# Fitting a nanobody to a plasmid stabilization system protein

The nanobody covers a largely helical face of its target, a plasmid stabilization system protein, along with a strand near the target's N-terminus. Aromatic and aliphatic side chains share this surface with lysines, glutamates and a few neutral polar residues. Every complex described here is a computed model, and every binding outcome is a prediction rather than a measurement.

Target sequence: MKVVWTFEAKKSFNGILGYLMEVWTQKEALAFIDLVEDTIEKIKDNPEMFKVSQYNGASREAHITKHTTMFYRILDELIEVEYFWGNFQNPDKIEKLLS

Starting nanobody: EVQLVESGGGLVQPGGSLRLSCAASGFTFSSDDFIHWVRRAPGKGEELVARLDPGDGSTYYADSVKGRFTISADISKNTAYLQMNSLRVEDTAVYYCARFTVIFDEDGSIGLSEHWGQGTLVTVSS

Predicted complex (target, then binder):
């Protein structure tokens, strides 16, 4: 199953990665990458495992961490990654974000 | 062939200034790149000194250099810079430029491509 990355998905992902490097370390940023990849592998095996978003009725909300959500949709035989949302209210708790 | 070449290092007195350059070849610096300056002092590990992030060009600085160092890039010259002001003896190190970019693959994998320069020596001494 192919994955398609929108421009906004790439831009927002890079924003989160930059924040993680600013507050924490490159090791924390690499751990986030691993979490996203793991989540995508699960979605490829079970595309409907995450709930449909109330925002548009077609996008699904994959919770990467308690502070980070990946929005995606199922297009025929494709997974379209649309956007990464992050809430960084408690940066001193970021290690719980990555567990 | 991707290459990063640092220049502008040398001997400077405390309180002085230097501007390091990082010239890229084989690729063009873009809004999709993280640009890092990392230093290695004698007998110490690596320290991330400054970072220029993709997108809006947000910057990060180590606490040890905040207010004294400025990272920038000139796309027209395909060159990144580190302006180093109010230099101190503890800033003595080999300074490396690095470029990182995120690669998004059709299989859902996410790669981090990295390239490093050879380093340029900065010595701050009376």
């Amino acid at each position: 199953m192919k994955v398609v990355w929108t421009f906004e998905a790439k831009k927002s992902f890079n924003g989160i990665l930059g924040y993680l490097m600013e507050v924490w370390t490159q090791k924390e940023a690499l751990a986030f990458i691993d979490l996203v990849e793991d989540t995508i592998e699960k979605i490829k095996d079970n595309p409907e495992m995450f709930k449909v978003s109330q925002y548009n009725g077609a996008s699904r909300e994959a919770h990467i961490t308690k502070h980070t959500t990946m929005f995606y949709r199922i297009l025929d035989e494709l997974i379209e990654v649309e956007y990464f949302w992050g809430n960084f209210q408690n940066p001193d708790k970021i290690e719980k974000l990555l567990s | 062939e991707v290459q990063l070449v640092e220049s502008g290092g040398g001997l400077v007195q405390p309180g002085g200034s230097l501007r390091l350059s990082c010239a890229a070849s084989g690729f063009t610096f873009s809004s999709d790149d993280f640009i890092h300056w990392v230093r290695r002092a004698p007998g110490k590990g690596e320290e991330l000194v400054a970072r220029l992030d993709p997108g809006d060009g947000s910057t990060y600085y180590a606490d040890s250099v905040k207010g004294r160092f400025t990272i920038s890039a000139d796309i027209s010259k395909n060159t990144a810079y580190l302006q180093m002001n109010s230099l101190r003896v503890e800033d003595t190190a080999v300074y490396y430029c690095a470029r990182f970019t995120v690669i998004f693959d059709e299989d859902g994998s996410i790669g981090l491509s990295e390239h490093w320069g050879q380093g340029t020596l900065v010595t701050v001494s009376s």

Numbering runs sequentially along each chain, without an antibody scheme. Of the binder's three recognition loops, CDR1 places Phe34 against target Leu17, Gly18 and Met21, while CDR2 brings Arg51 and Tyr60 to target Glu22. CDR3 sets Phe104 and Ile110 against target Trp5 and Phe13, and its backbone makes hydrogen bonds nearby. Each design is made from, and compared with, the parent sequence, meaning the best one so far.

## 1. F100L and I110Y

Together, F100L and I110Y are predicted to weaken binding greatly. Binder Phe100 only grazes target Gln26, whereas Ile110 nestles among target Trp5, Phe13, Ile33, Val36 and Glu37. Tyrosine may be too bulky for that pocket, but the model cannot place this design reliably, so its new contacts are unknown.

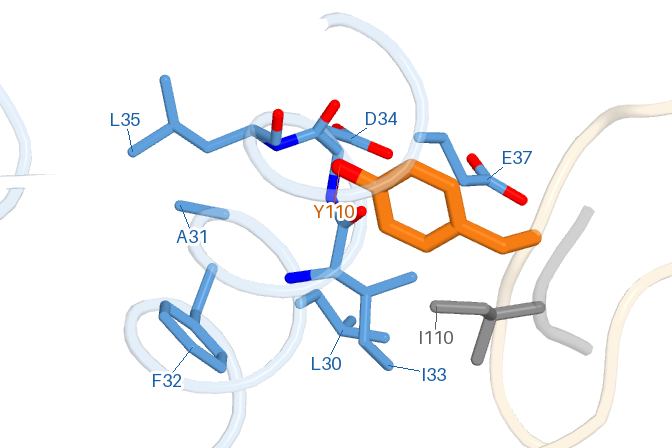
I110Y is laid onto the parent's pose near target Ile33 and Glu37, with the old side chain gray, the new one orange and target residues blue. Dashes in these pictures mark polar contacts in a single prediction; the discussion ignores those that don't recur across predictions.

## 2. R51K, F104H and D107R

Predicted affinity falls sharply with R51K, F104H and D107R. In the parent sequence, Arg51 hydrogen-bonds to the backbone of target Gly18, Phe104 rests against target Trp5, Lys10 and Phe13, and the backbone of Asp107 bonds to target Lys44. No dependable complex emerges. A shorter reach at 51, a more polar ring at 104 or a positive charge near that last lysine could each contribute.

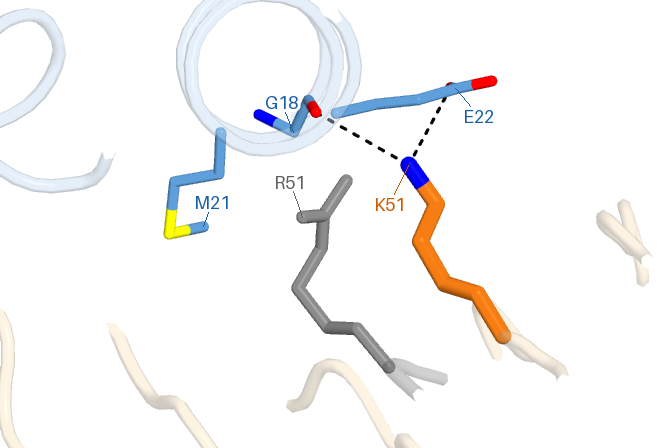
R51K is shown with target Gly18, Met21 and Glu22.

## 3. F104D, S109T and L112Y

A design carrying F104D, S109T and L112Y is much less likely to bind, by the model, and has no trustworthy placement. Binder Ser109 and Leu112 make only glancing contacts beforehand. Suspicion therefore falls on F104D, which offers a small, charged group to the target's aromatic rings, although its effect is not isolated.

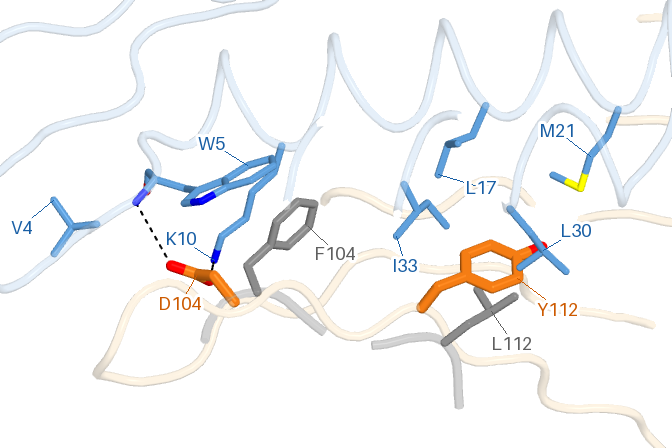
F104D and L112Y appear with target Trp5, Lys10, Leu30 and Ile33.

## 4. D107S and I110V

The modelled interface deteriorates badly under D107S and I110V. Valine takes a carbon out of the pocket beside target Trp5 and Phe13, while serine removes a negative charge near target Lys44. The bond to that lysine uses the backbone of binder Asp107, so serine could in principle keep it. With no reliable new pose, the contacts leave so large a loss unexplained.

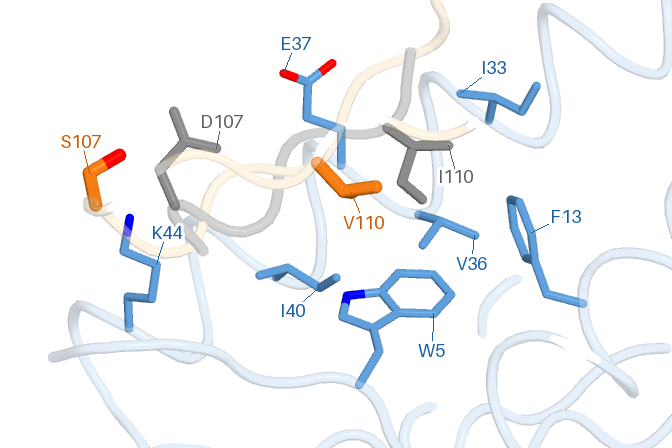
I110V and D107S are drawn with target Trp5, Phe13, Glu37 and Lys44.

## 5. V102L, F104W and I110W

Combining V102L, F104W and I110W lowers predicted affinity steeply. All three original binder residues touch target Phe13, and all three replacements are larger. The model finds no convincing arrangement, plausibly because of crowding: extra hydrophobic surface helps only where there is room to bury it.

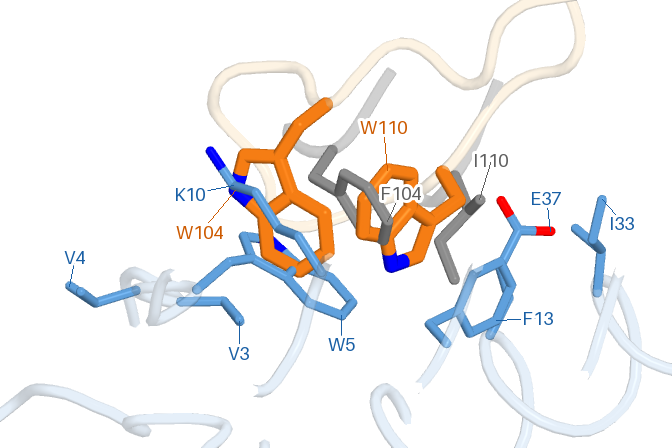
I110W and F104W are laid onto the parent's pose beside target Trp5, Lys10, Phe13 and Ile33.

## 6. E106D and L112D

With E106D and L112D, predicted affinity is about the same, and the parent sequence stays. The shorter binder Asp106 loses the salt bridge to target Lys2 but keeps the backbone hydrogen bond with target Val3, suggesting that the charge pair is dispensable. Binder residue 112 remains peripheral. Elsewhere, binder Phe100 gains contact with target Leu30, while Arg51 stops pressing on target Glu22 and Asp105 loses its backbone bond to target Trp5.

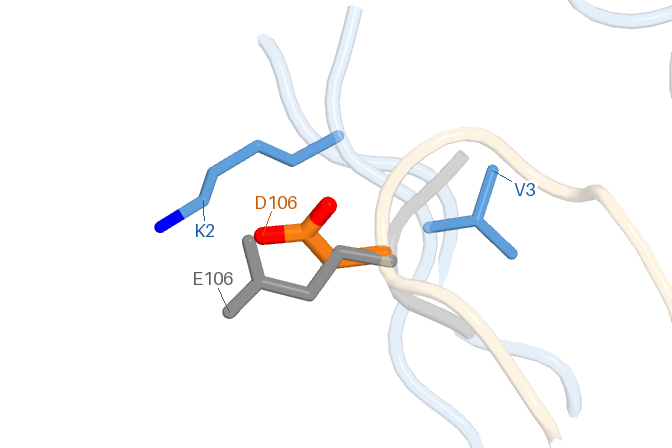
E106D is shown beside target Lys2 and Val3.

## 7. F34V, R51D and F104R

The edits F34V, R51D and F104R are predicted to weaken binding severely. Valine offers less cover for target Leu17 and Met21, aspartate brings a like charge toward target Glu22, and arginine replaces the ring beside target Trp5 and Phe13. Any of these might be costly, and there is no credible complex to tell them apart.

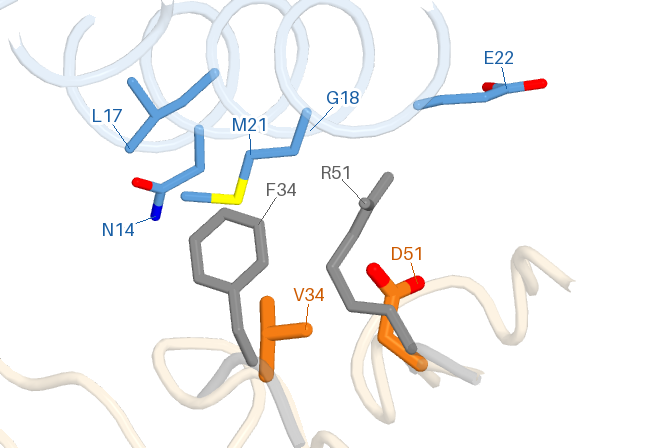
F34V and R51D are laid onto the parent's pose near target Leu17, Gly18, Met21 and Glu22.

## 8. S30T and D53N

Predicted affinity rises with S30T and D53N, and both enter the parent sequence. Binder residue 30 has no lasting target contact before or after. Binder Asn53 skims target Gly18, as the aspartate does, and now also Glu22. Removing a negative charge near that glutamate may ease repulsion, but such faint contacts do not establish the cause.

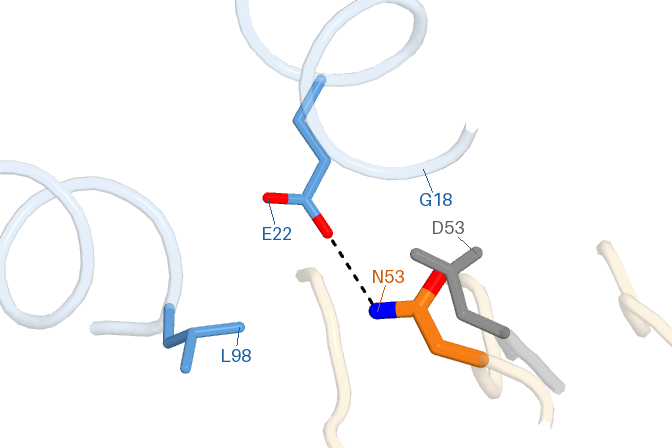
D53N appears with target Gly18, Glu22 and Leu98.

## 9. R51L, E106W and G108W

By the model, R51L, E106W and G108W make binding far less likely. In the current parent sequence, Arg51 and Glu106 form salt bridges with target Glu22 and Lys2, which neither replacement can do. Binder Gly108 lies close to target Val3, Trp5, Glu37 and Ile40, where tryptophan may not fit. The design's own pose is too uncertain to interpret.

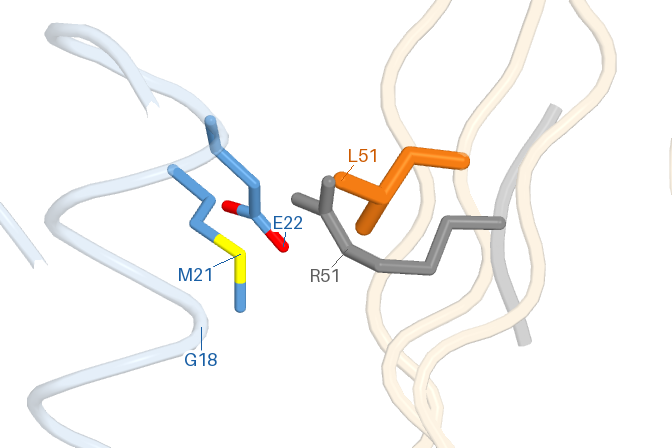
R51L is drawn with target Gly18, Met21 and Glu22.

## 10. D32N and V102T

D32N and V102T leave predicted binding essentially unchanged, and the design is set aside. Binder Asn32 turns a faint contact with target Asn14 into a hydrogen bond. Binder Thr102 also bonds to Asn14, giving up valine's contact with target Phe13, while Ile110 loses its packing against target Glu37. The polar gains may simply offset the packing losses.

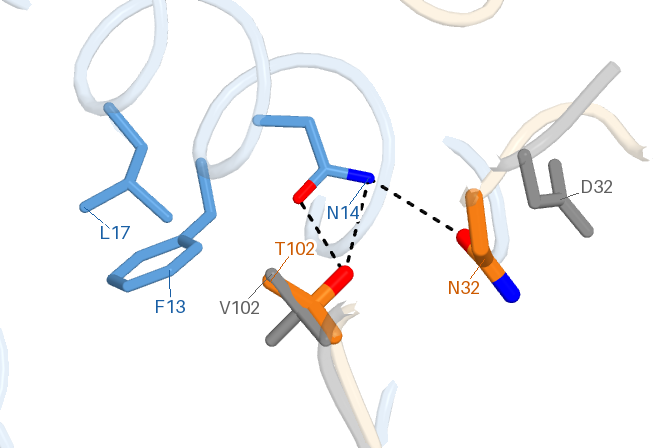
V102T and D32N are shown with target Phe13, Asn14 and Leu17.

## 11. P54L, E106S and I110V

The modelled interface improves with P54L, E106S and I110V, and all three are carried forward. Binder Ser106 gives up the salt bridge but retains the backbone bond with target Val3. Binder Val110 still sits against target Trp5, Phe13 and Ile33 and keeps its backbone bond to Glu37, though it no longer packs against that residue or Val36. Valine is thus acceptable here, which casts suspicion on D107S in design 4.

Binder Leu54 loses proline's contact with target Asn14, while binder Asp32, Val102 and Phe104 all engage that asparagine. This rearrangement may outweigh the losses, which include binder Phe34's contact with target Leu17.

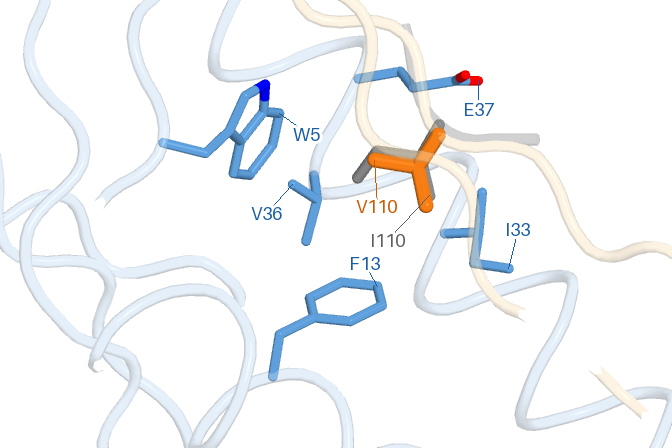
I110V appears among target Trp5, Phe13, Ile33, Val36 and Glu37.

## 12. D32N and V110P

Introducing D32N and V110P causes a large fall in predicted affinity, with no well-defined complex. D32N is tolerated in design 10, so proline is the likelier cause. It lacks a backbone NH and restricts the chain's shape, which could disrupt the bond between binder residue 110 and target Glu37.

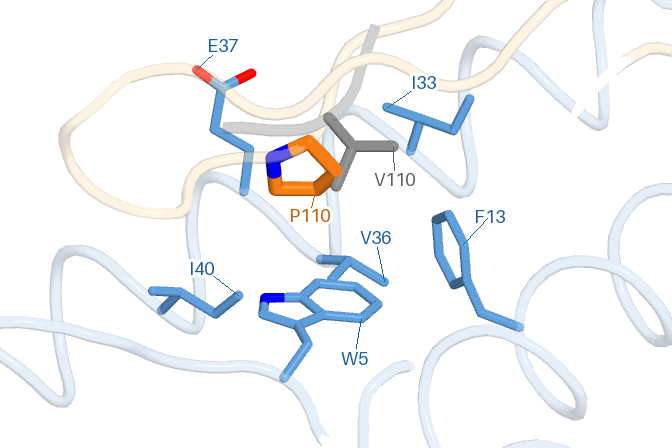
V110P is drawn with target Trp5, Phe13, Ile33 and Glu37.

## 13. D32S and F100Y

The pair D32S and F100Y is predicted to weaken binding. Binder Tyr100 gains a hydrogen bond to target Gln26, but Ser32 loses aspartate's bond to target Asn14, and binder Phe104 also parts from that asparagine. The bond from position 32 may be worth more than the new one, though the two edits are not tested separately.

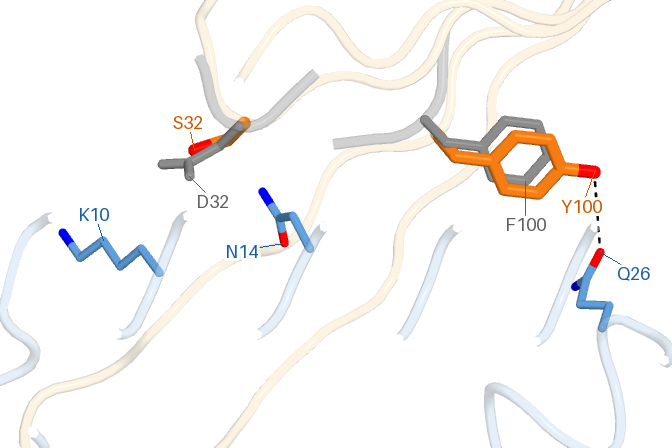
D32S and F100Y are shown with target Lys10, Asn14 and Gln26.

## 14. T59S, G108Q and E114T

With T59S, G108Q and E114T, the modelled interface deteriorates so far that no pose can be trusted. Binder Thr59 and Glu114 only brush target Glu22 and Gln26, respectively. As in design 9, a side chain at binder position 108 may crowd target Val3 and Trp5 or prevent a turn that needs glycine's flexibility.

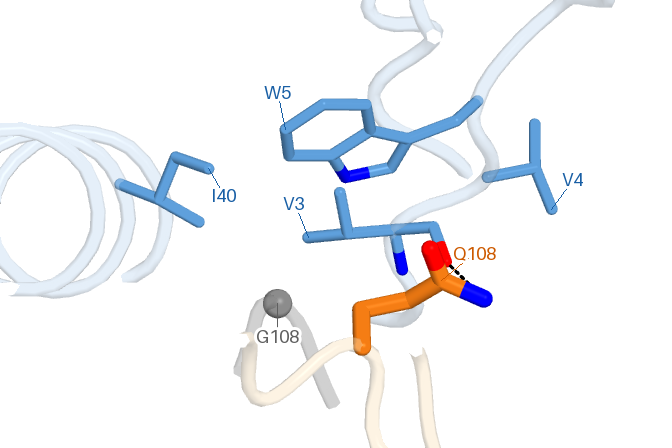
G108Q appears beside target Val3, Val4, Trp5 and Ile40.

## 15. F104Q, D107I and L112I

The model rates a design with F104Q, D107I and L112I as much less likely to bind. The edits remove the ring against target Trp5 and Phe13, put a hydrophobic group near target Lys44, and reshape a side chain that now rests on target Leu30. No reliable new contacts are available, but the result echoes earlier losses involving binder positions 104 and 107.

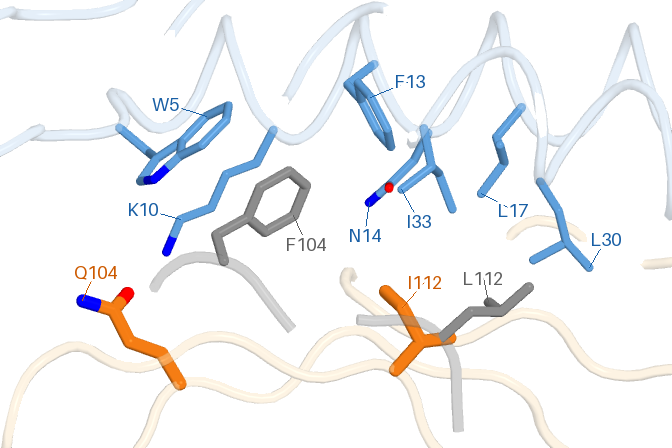
F104Q and L112I are laid onto the parent's pose near target Trp5, Phe13, Asn14 and Leu30.

## 16. T30N and V102T

T30N and V102T are predicted to strengthen binding, and both are kept. Binder Thr102 again trades contact with target Phe13 for a hydrogen bond to Asn14. Binder Phe34 regains target Leu17, Phe104 leaves target Asn14, and residue 30 still makes no persistent contact. Since V102T also appears in the neutral design 10, the gain may depend on T30N, on retaining Asp32 or on the changed parent sequence.

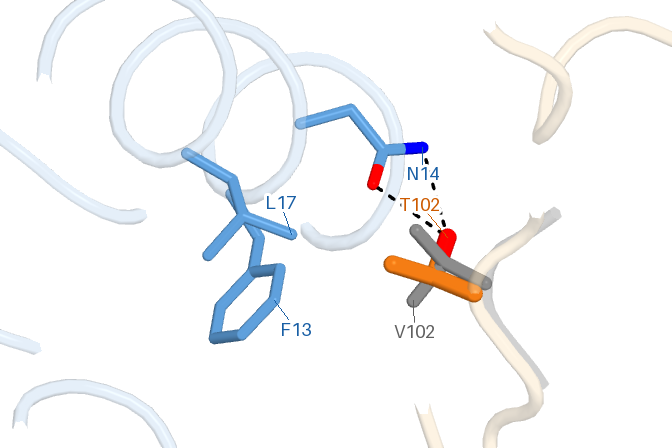
V102T is shown with target Phe13, Asn14 and Leu17.

## What this target wants from a binder

Design 16 is the best overall, with a confidently modelled interface and far better predicted binding than the start. It carries S30N, D53N, P54L, V102T, E106S and I110V.

Final nanobody: EVQLVESGGGLVQPGGSLRLSCAASGFTFNSDDFIHWVRRAPGKGEELVARLNLGDGSTYYADSVKGRFTISADISKNTAYLQMNSLRVEDTAVYYCARFTTIFDSDGSVGLSEHWGQGTLVTVSS

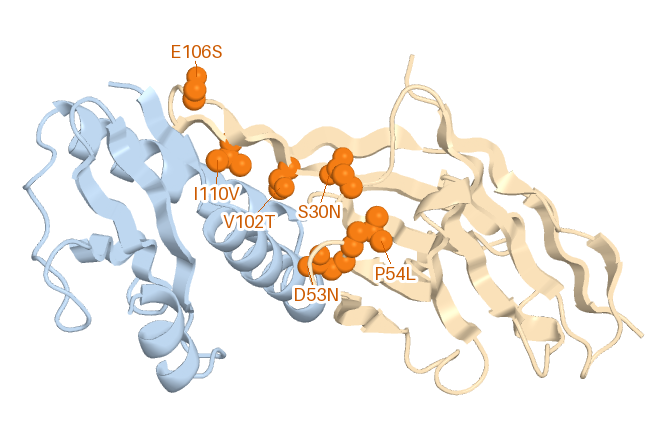
The final complex shows the target in pale blue and the binder in pale orange, with side chains that differ from the start as orange spheres.

The predictions favor hydrophobic side chains of the right size: binder Phe104 and a valine or isoleucine at 110 against target Trp5 and Phe13, with binder Phe34 over target Leu17 and Met21. They also favor a CDR3 whose backbone, at 105, 106, 107 and 110, bonds to target Trp5, Val3, Lys44 and Glu37, respectively. Binder Asp107 and Gly108 may support that shape, while the side chain at 106 can vary.

Around this core, the preferred design meets target Asn14 with hydrogen bonds from Asp32 and Thr102, and target Glu22 with Arg51, Tyr60 and a neutral residue at 53. Its Leu112 covers target Leu17, Leu30 and Ile33.

The predictions disfavor replacing binder Arg51, Phe104, Asp107 or Gly108, and putting an aromatic residue or proline at 110. Because every design combines edits, these are inferred patterns, best supported where they recur, as at Phe104.